# Designing a minibinder around an arginine

An arginine stands out on one strand of a bacterial CopC domain-containing protein. It offers a binder a positive charge, hydrogen bond donors and a long stem to lean against, while nearby loops present a phenylalanine, a lysine and a histidine.

The target sequence is: MRAKLLAIGTGIGLALAATGAMAHPKLTSAVPAADGAERAASPTKEIRLNFSEGVIAKFSGLELRDESGKSIATGTPAADPKDKKQLVVPLSTPLVAGKYRVIWHVVSEDTHRVKGEYTFTIGN

The starting design is a helical minibinder of 74 residues: SRMEELEADLAEVEEKIAYADEDIAQTERELAQAQGDGDGAREQELLALRAMLRTEYRKYLARKAAVLAEMAAQ

The two are predicted to dock like this:
């Protein structure tokens, strides 16, 4: 009897990690759009992360940093009630022009842990 | 065939066990860090995550055992 074993890596983020295993959730897009990605409208009242699988908001989140590395306070992460693949993080104040870094972590509904990071720019 | 279906089920559940095993290990490393840092809020979050991951792990172990038992009965 031979079981088919898929090699499994640690969940890996968008920009700096090896390609993830096929079963891992992946960040597919974001609002504001990541630097170097196809652009979408960039509302300033929230950060929206789109994943390939549904996420459990209770164990998911992000840290937002400005260009100097200072942490910017955000609201509580929540899954979009109409699309569980979207993690929505409110911003209490609009972001000023500049470059920002998002360091995110999610737990998918099938309980895979994934983390990653990306940058985006406001005002260009 | 039924045996081919069972072999596929076994492969799937073993993949889930391997993911859960790695995620538990990572969670335990982060928990140790949070405890060393005195970060109580992060510690509580990680304890809850570990409990959820351990529950899923046990479910997959039980599924694996059931699949193996059925394969042995073929």
């Amino acid at each position: 009897m031979r079981a088919k074993l898929l090699a499994i890596g640690t969940g890996i983020g968008l920009a700096l990690a090896a390609t993830g295993a096929m079963a891992h959730p992946k960040l597919t897009s974001a609002v504001p759009a990541a630097d170097g990605a196809e652009r979408a409208a960039s509302p300033t009242k929230e950060i929206r992360l789109n994943f390939s699988e549904g996420v459990i908001a209770k164990f998911s989140g992000l840290e937002l940093r400005d260009e100097s590395g200072k942490s910017i306070a955000t609201g509580t992460p929540a899954a979009d009630p109409k699309d569980k693949k979207q993690l929505v993080v409110p911003l209490s104040t609009p972001l000023v022009a500049g470059k920002y870094r998002v360091i995110w972590h999610v737990v998918s509904e099938d309980t895979h842990r994934v983390k990653g990071e990306y940058t985006f720019t406001i005002g260009n | 065939s039924r045996m081919e279906e069972l072999e596929a089920d076994l492969a799937e559940v073993e993949e889930k066990i391997a993911y859960a095993d790695e995620d538990i290990a990572q969670t335990e490393r982060e928990l140790a860090q949070a405890q060393g840092d005195g970060d109580g809020a992060r510690e509580q979050e990680l304890l809850a995550l570990r409990a959820m991951l351990r529950t899923e792990y046990r479910k997959y172990l039980a599924r694996k055992a059931a699949v193996l038992a059925e394969m042995a009965a073929q």

All structures and outcomes here are computed predictions, so real binding may differ.

At the start, the binder's first helix supplies polar contacts: Asp23, Thr27 and Glu30 engage that arginine, Arg113, and Tyr19 hydrogen bonds to target His24. The second helix lays mostly nonpolar side chains across target Ile56, Phe59, Val107 and Thr111. Each variant is made from, and compared with, the best design so far, called the template. Edits always refer to the binder.

## The second helix and the Phe59 loop

What do p.Glu45Ile and p.Met52Phe do together? Predicted affinity falls. In the template, Glu45 only grazes target Lys58 and Phe59, while Met52 rests against Ile56, Phe59 and Thr111. Both new side chains are hydrophobic, yet the variant cannot be placed reliably on the target, and neither edit can be singled out.

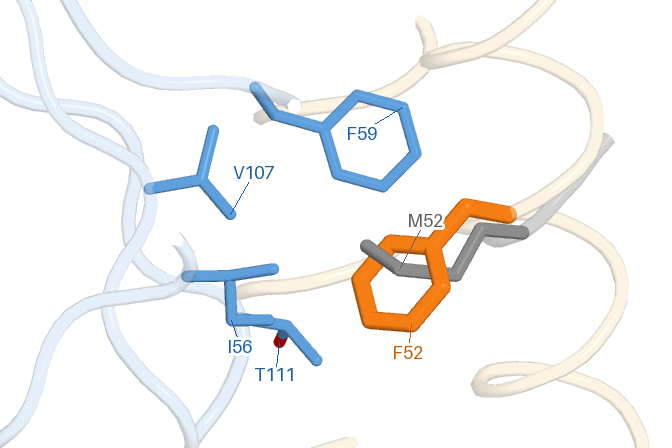
The p.Met52Phe edit, with the old side chain gray, the new one orange, and target Ile56, Phe59, Val107 and Thr111 blue. Throughout, dashed lines are the polar contacts of just the one model drawn; the text goes by what most predictions agree on, which may be fewer bonds.

How does p.Arg42Tyr fare, earlier in the same helix? It is disfavored by the calculation. Binder Arg42 has no lasting contact with the target, and the tyrosine variant has no dependable bound structure, so contacts do not explain the loss.

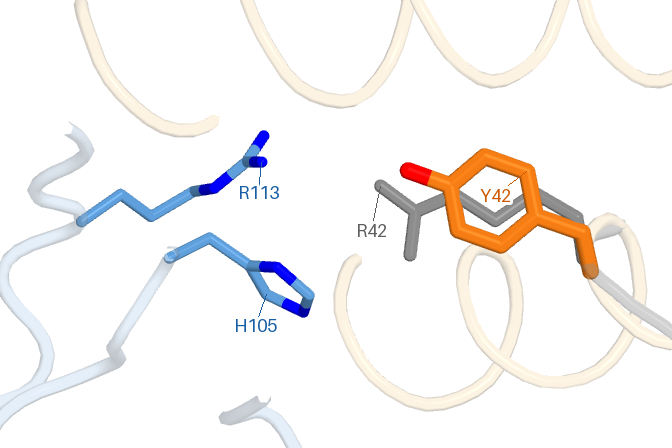
The p.Arg42Tyr edit, laid onto the template's pose, with target His105 and Arg113.

What about pairing p.Glu45Leu with p.Ala48Asp? Predicted binding is improved, and this variant becomes the template. The binder shifts, and Leu45 settles against target Lys58 and Phe59, which the glutamate only brushed. Asp48 keeps the alanine's contact with Phe59 and adds packing and a salt bridge with Lys58. A nonpolar side chain by the ring and an acid by the lysine plausibly suit this loop, though their contributions cannot be separated.

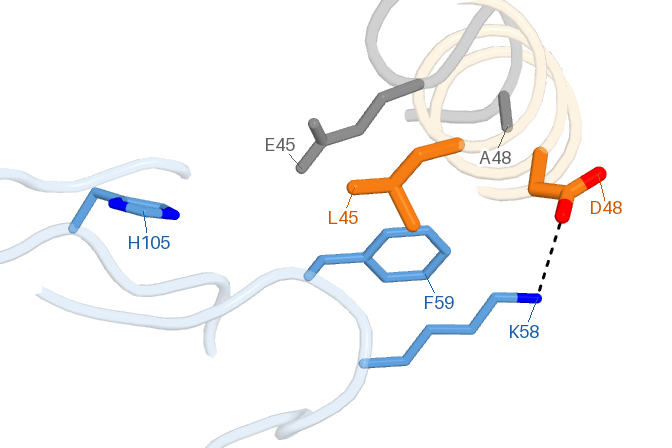
The p.Glu45Leu and p.Ala48Asp edits with target Lys58, Phe59 and His105.

## The surroundings of Arg113

Does the first helix benefit from p.Glu15Tyr and p.Thr27Tyr? No, predicted affinity falls steeply. The template's Glu15 touches target Ala21, and its Thr27 hydrogen bonds to Arg113. No convincing complex emerges with the tyrosines. A large ring may fit poorly where the small threonine meets the arginine, but either edit could be responsible.

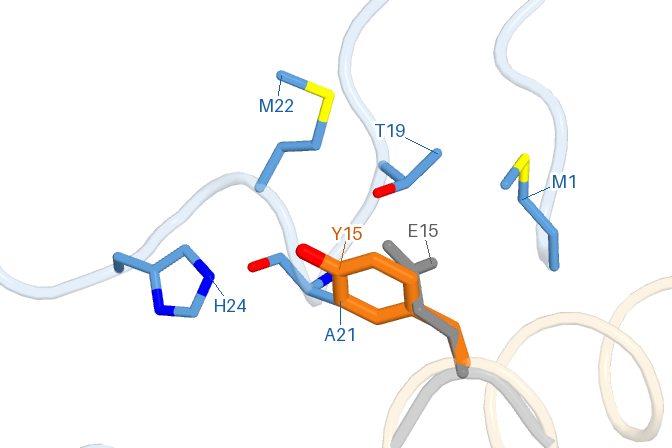
The p.Glu15Tyr edit in the template's pose, with target Met1, Thr19, Ala21, Met22 and His24.

What happens with p.Thr27Glu and p.Leu53Tyr, one on each helix? The pair is predicted to be very harmful. It replaces the threonine bonded to target Arg113 and a leucine lying against Thr111, and the binder's placement becomes uncertain. Glutamate can pair with arginine in principle, but its extra length, or the tyrosine's bulk, may outweigh that attraction.

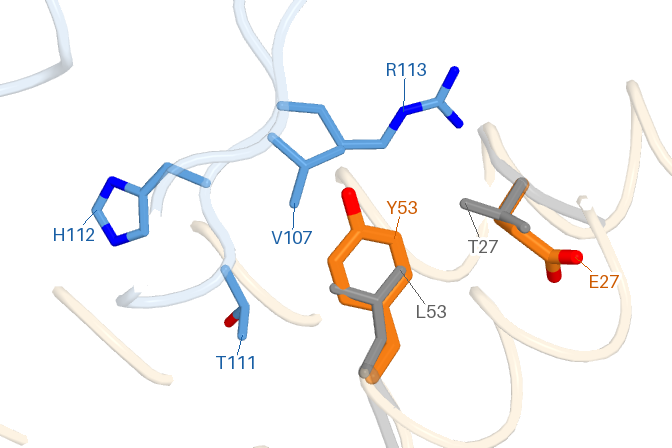
The p.Thr27Glu and p.Leu53Tyr edits in the template's pose, with target Val107, Thr111, His112 and Arg113.

How do p.Asp23Asn and p.Leu53Phe compare with the template? Predicted binding is reduced. Binder Asp23 lies against target Arg113 and hydrogen bonds to its backbone. Asparagine keeps the shape but drops the charge, while phenylalanine enlarges the side chain facing Thr111. Either could matter, and the variant gives no trustworthy structure to settle it.

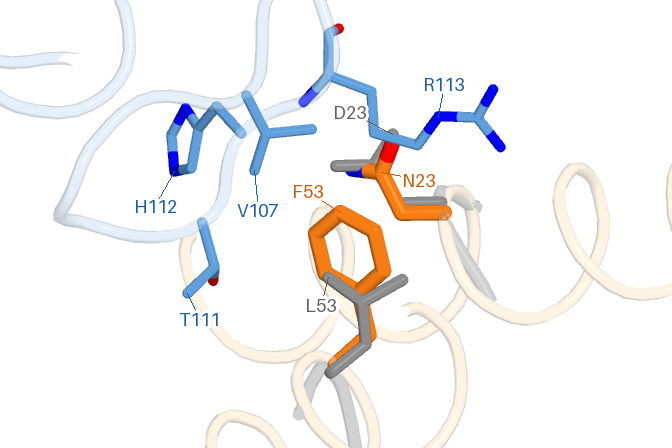
The p.Asp23Asn and p.Leu53Phe edits in the template's pose, with target Val107, Thr111, His112 and Arg113.

## The histidines and the nonpolar patch

What comes of combining p.Tyr19Asn with p.Met52Phe? The calculation disfavors it. The template's Tyr19 leans on target His24 and His112, whereas the shorter Asn19 touches only His112, hydrogen bonding to it. Phe52 meets the same target residues as the methionine, but the binder moves and its Leu45 loses touch with Phe59. The lost packing at His24 and Phe59 may account for the decline.

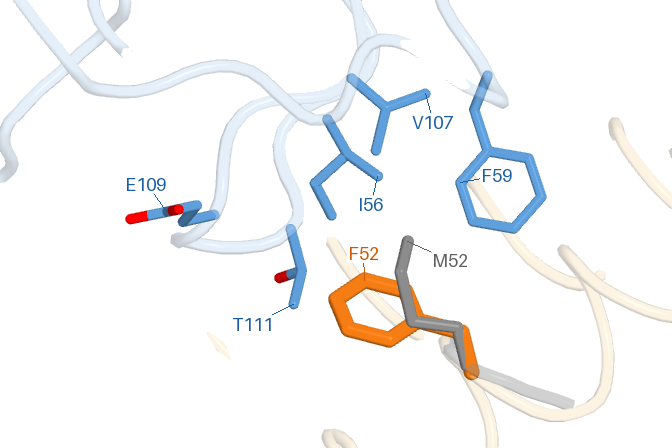
The p.Met52Phe edit, with the template laid onto the new pose, beside target Ile56, Phe59, Val107, Glu109 and Thr111.

Do p.Asp23Leu and p.Leu49Lys suit the site? They reduce predicted binding sharply. A leucine side chain cannot make Asp23's hydrogen bond to the target backbone, and lysine brings a charge to where Leu49 nestles among target Phe59, Val107 and the already positive Arg113. Both look like chemical mismatches, and no clear binding arrangement is found.

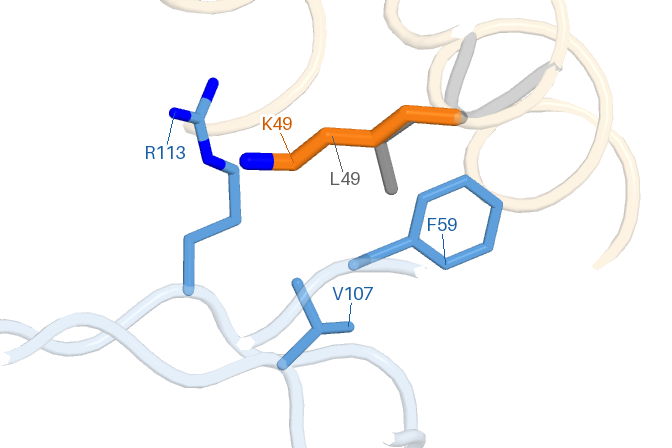
The p.Leu49Lys edit in the template's pose, with target Phe59, Val107 and Arg113.

What does p.Leu45Phe do alone? Predicted affinity drops. Binder Leu45 fits against target Lys58 and Phe59, but with phenylalanine the complex is poorly defined. Since both side chains are hydrophobic, shape probably matters here, with a branched chain fitting better than a broad, flat ring.

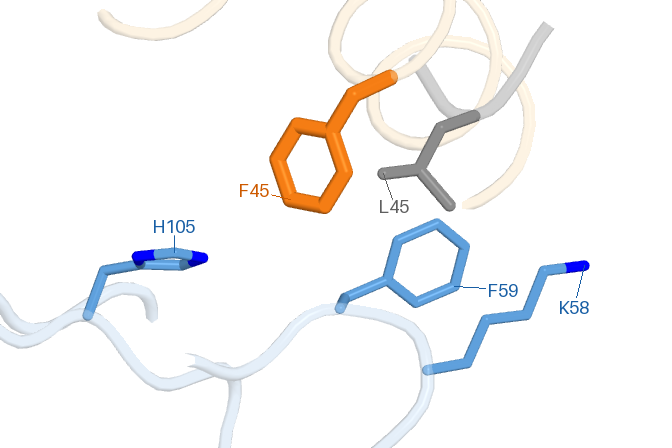
The p.Leu45Phe edit with target Lys58, Phe59 and His105.

And the smaller side chains of p.Glu15Ala and p.Leu49Val? They are strongly disfavored by the calculation. The edits trim the residue touching target Ala21 and the one reaching Phe59, Val107 and Arg113, and the binder finds no reliable seat. Valine may be too short for the patch, although the alanine could contribute too.

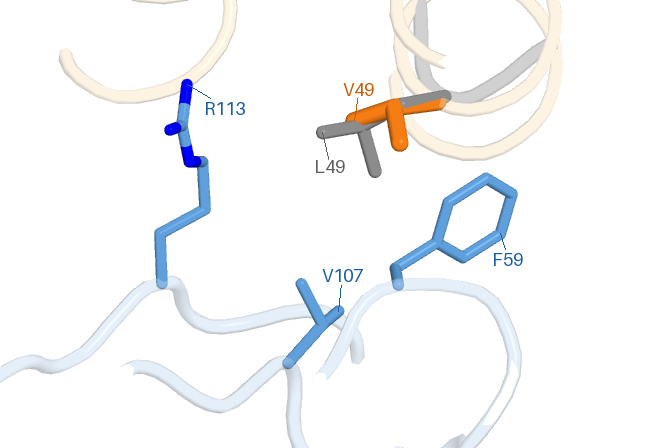
The p.Leu49Val edit in the template's pose, with target Phe59, Val107 and Arg113.

What is the effect of p.Glu14Lys with p.Asp48Glu? Predicted binding is essentially unchanged, and the template is kept. Position 14, on the first helix, makes no persistent target contact with either side chain. The binder shifts, but Glu48 preserves the salt bridge to target Lys58 and the contact with Phe59, suggesting that either acid can serve.

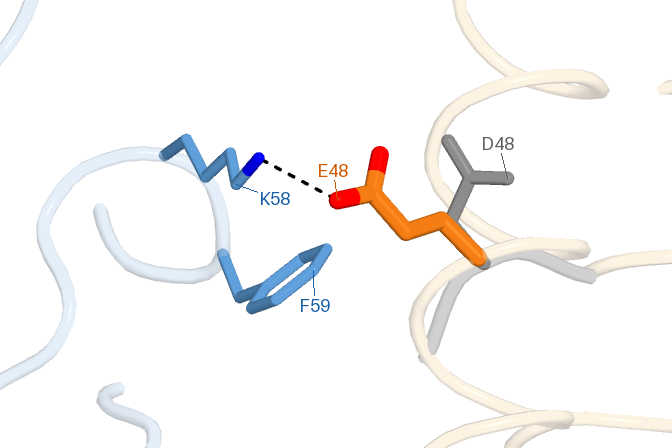
The p.Asp48Glu edit with target Lys58 and Phe59.

## Across Val107, Thr111 and Arg113

How does the binder respond to p.Thr27Tyr and p.Met52Thr? Its predicted affinity falls a long way. One edit replaces the threonine bonded to target Arg113, and the other shortens the side chain spanning Ile56, Phe59 and Thr111. No credible complex results. Crowding at the first position and lost packing at the second are both possible causes.

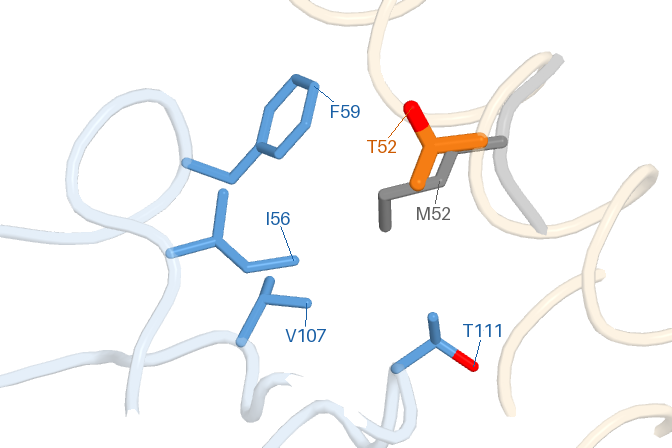
The p.Met52Thr edit in the template's pose, with target Ile56, Phe59, Val107 and Thr111.

What does p.Asp23Tyr do by itself? It is predicted to be severely harmful. The compact acid that bonds to the backbone of target Arg113 gives way to a bulky ring, and the binder's position becomes unclear. With no accompanying edit, the loss belongs to position 23.

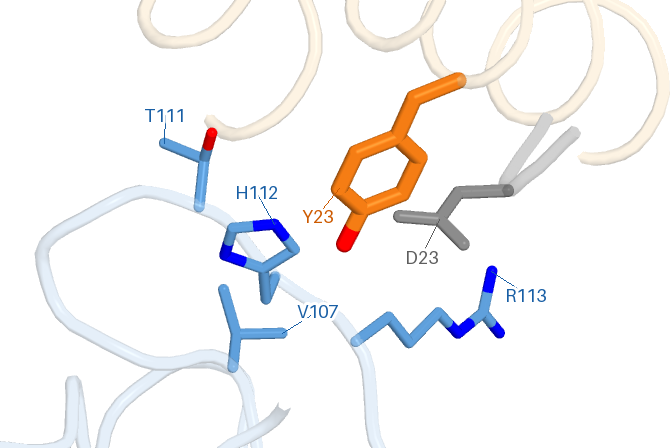
The p.Asp23Tyr edit with target Val107, Thr111, His112 and Arg113.

What if p.Asp23Glu comes with p.Asp9Tyr, also on the first helix? Predicted binding is reduced. Binder Asp9 has no regular partner on the target, and Glu23 keeps the charge while adding a carbon. That extra length may spoil the bond to the Arg113 backbone, but the modelled complex is unreliable, and an indirect effect of Tyr9 remains possible.

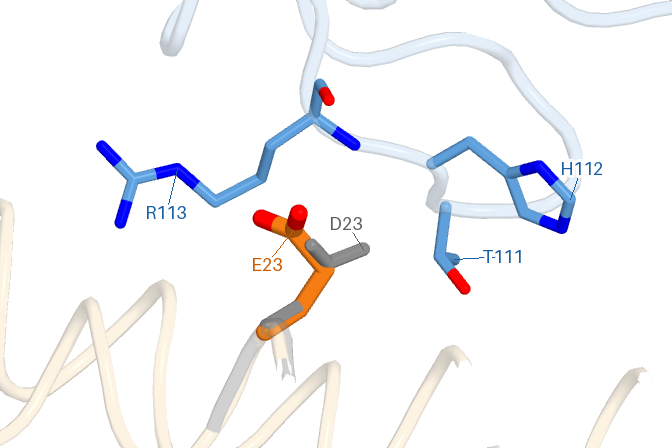
The p.Asp23Glu edit in the template's pose, with target Thr111, His112 and Arg113.

Does p.Leu49Ala make a difference on its own? Yes, predicted affinity plunges. Alanine leaves just a methyl group where leucine reaches target Phe59, Val107 and Arg113, and the variant has no well-defined placement. The leucine probably fills a central space between the loop and the strands.

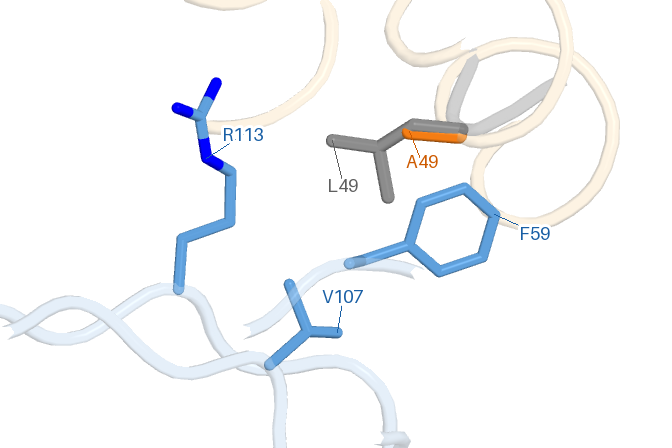
The p.Leu49Ala edit in the template's pose, with target Phe59, Val107 and Arg113.

## The turn before Thr111 and its neighbors

What follows from p.Glu56Gly, farther along the second helix? Predicted affinity rises greatly, and the variant becomes the template. Binder Glu56 rests on target Thr111, which glycine scarcely reaches. The binder repositions, however, so that its Lys16 forms a salt bridge with target Asp110 and its Tyr60 hydrogen bonds to that residue's backbone. Removing bulk and negative charge near the target's acidic Glu109 and Asp110 may permit this approach, even though glycine usually destabilizes a helix.

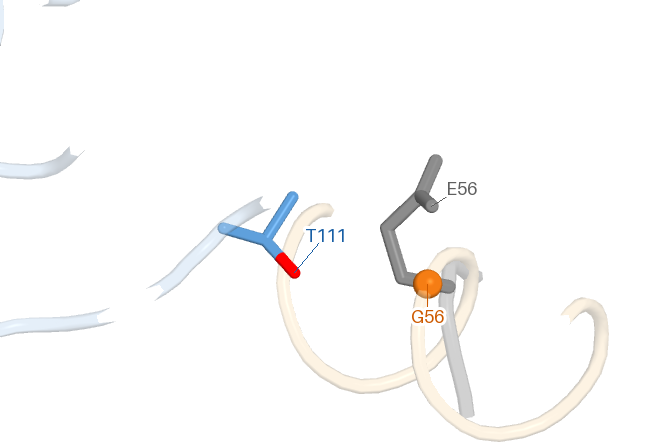
The p.Glu56Gly edit with target Thr111.

How does p.Asp23Tyr fare on this template? The calculation strongly disfavors it again. This time the contacts can be read: Tyr23 lies against target Thr111, His112 and Arg113 and hydrogen bonds to His112, while binder Gln26 gains contact with Arg113. The aspartate's charge and its bond to the Arg113 backbone are gone, and the new contacts apparently cannot compensate.

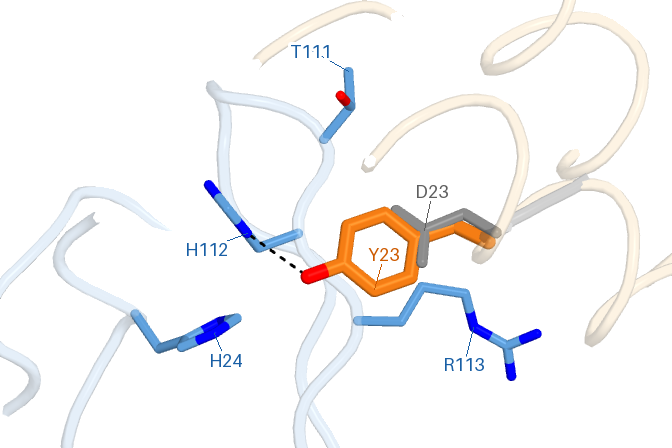
The p.Asp23Tyr edit, with the template laid onto the new pose, beside target His24, Thr111, His112 and Arg113.

And how does p.Met52Phe fare here? It is predicted to be helpful and is carried forward. Phe52 keeps the methionine's contacts with target Ile56, Phe59 and Thr111 and extends to Val107 and Glu109. The binder shifts, bringing its Leu53 against Arg113. The ring seems to cover the patch more fully. The earlier losing variants with Phe52 each carried another edit and still had Glu56, so either difference could explain the contrast.

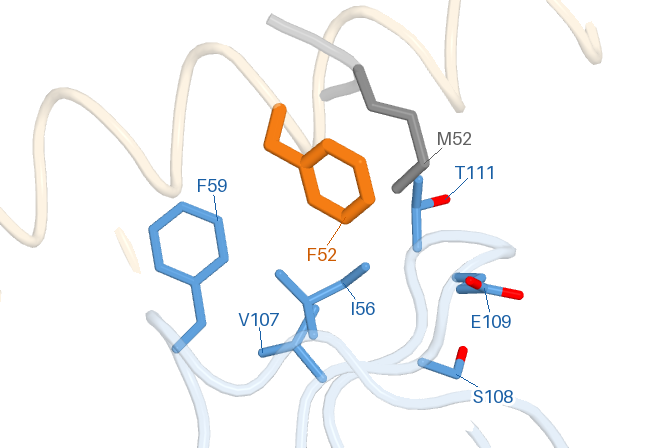
The p.Met52Phe edit with target Ile56, Phe59, Val107, Ser108, Glu109 and Thr111.

## The whole interface

The best design combines p.Glu45Leu, p.Ala48Asp, p.Met52Phe and p.Glu56Gly. Its predicted binding is greatly improved over the start, and its interface is modelled with confidence.

Its sequence is: SRMEELEADLAEVEEKIAYADEDIAQTERELAQAQGDGDGAREQLLLDLRAFLRTGYRKYLARKAAVLAEMAAQ

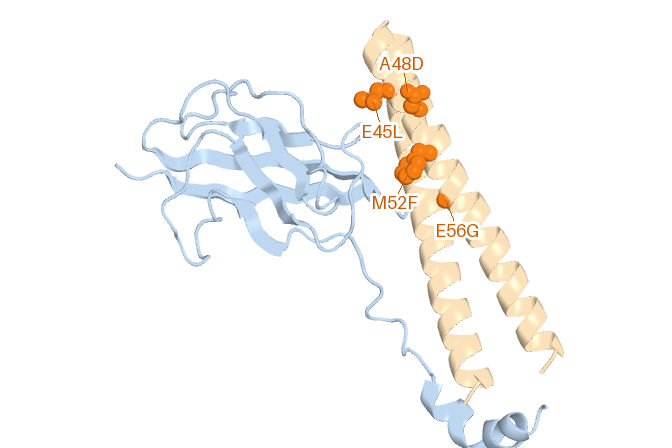
The final complex, with the target pale blue, the binder pale orange, and side chains that differ from the start as orange spheres.

On the binder's first helix, the predictions favor a polar setting for target Arg113: Asp23 at its backbone, Thr27 as a hydrogen bond partner and Glu30 in a salt bridge. The evidence is strongest for Asp23, since Thr27 changes only alongside other edits and Glu30 is never varied. Binder Tyr19 covers target His24 and His112, and Lys16 pairs with Asp110.

On the second helix, they favor leucine at 49 between target Phe59, Val107 and Arg113, with leucine at 45 and either acid at 48 facing Lys58 and Phe59. Glycine is preferred to glutamate at 56, apparently letting Tyr60 reach target Asp110, and in that setting phenylalanine is preferred to methionine at 52.

The predictions argue against replacing Asp23, shrinking Leu49 or putting phenylalanine at 45. Paired edits also suggest avoiding a positive charge at 49, long or bulky residues at 27, short polar ones at 19 and 52, and aromatic rings at 53.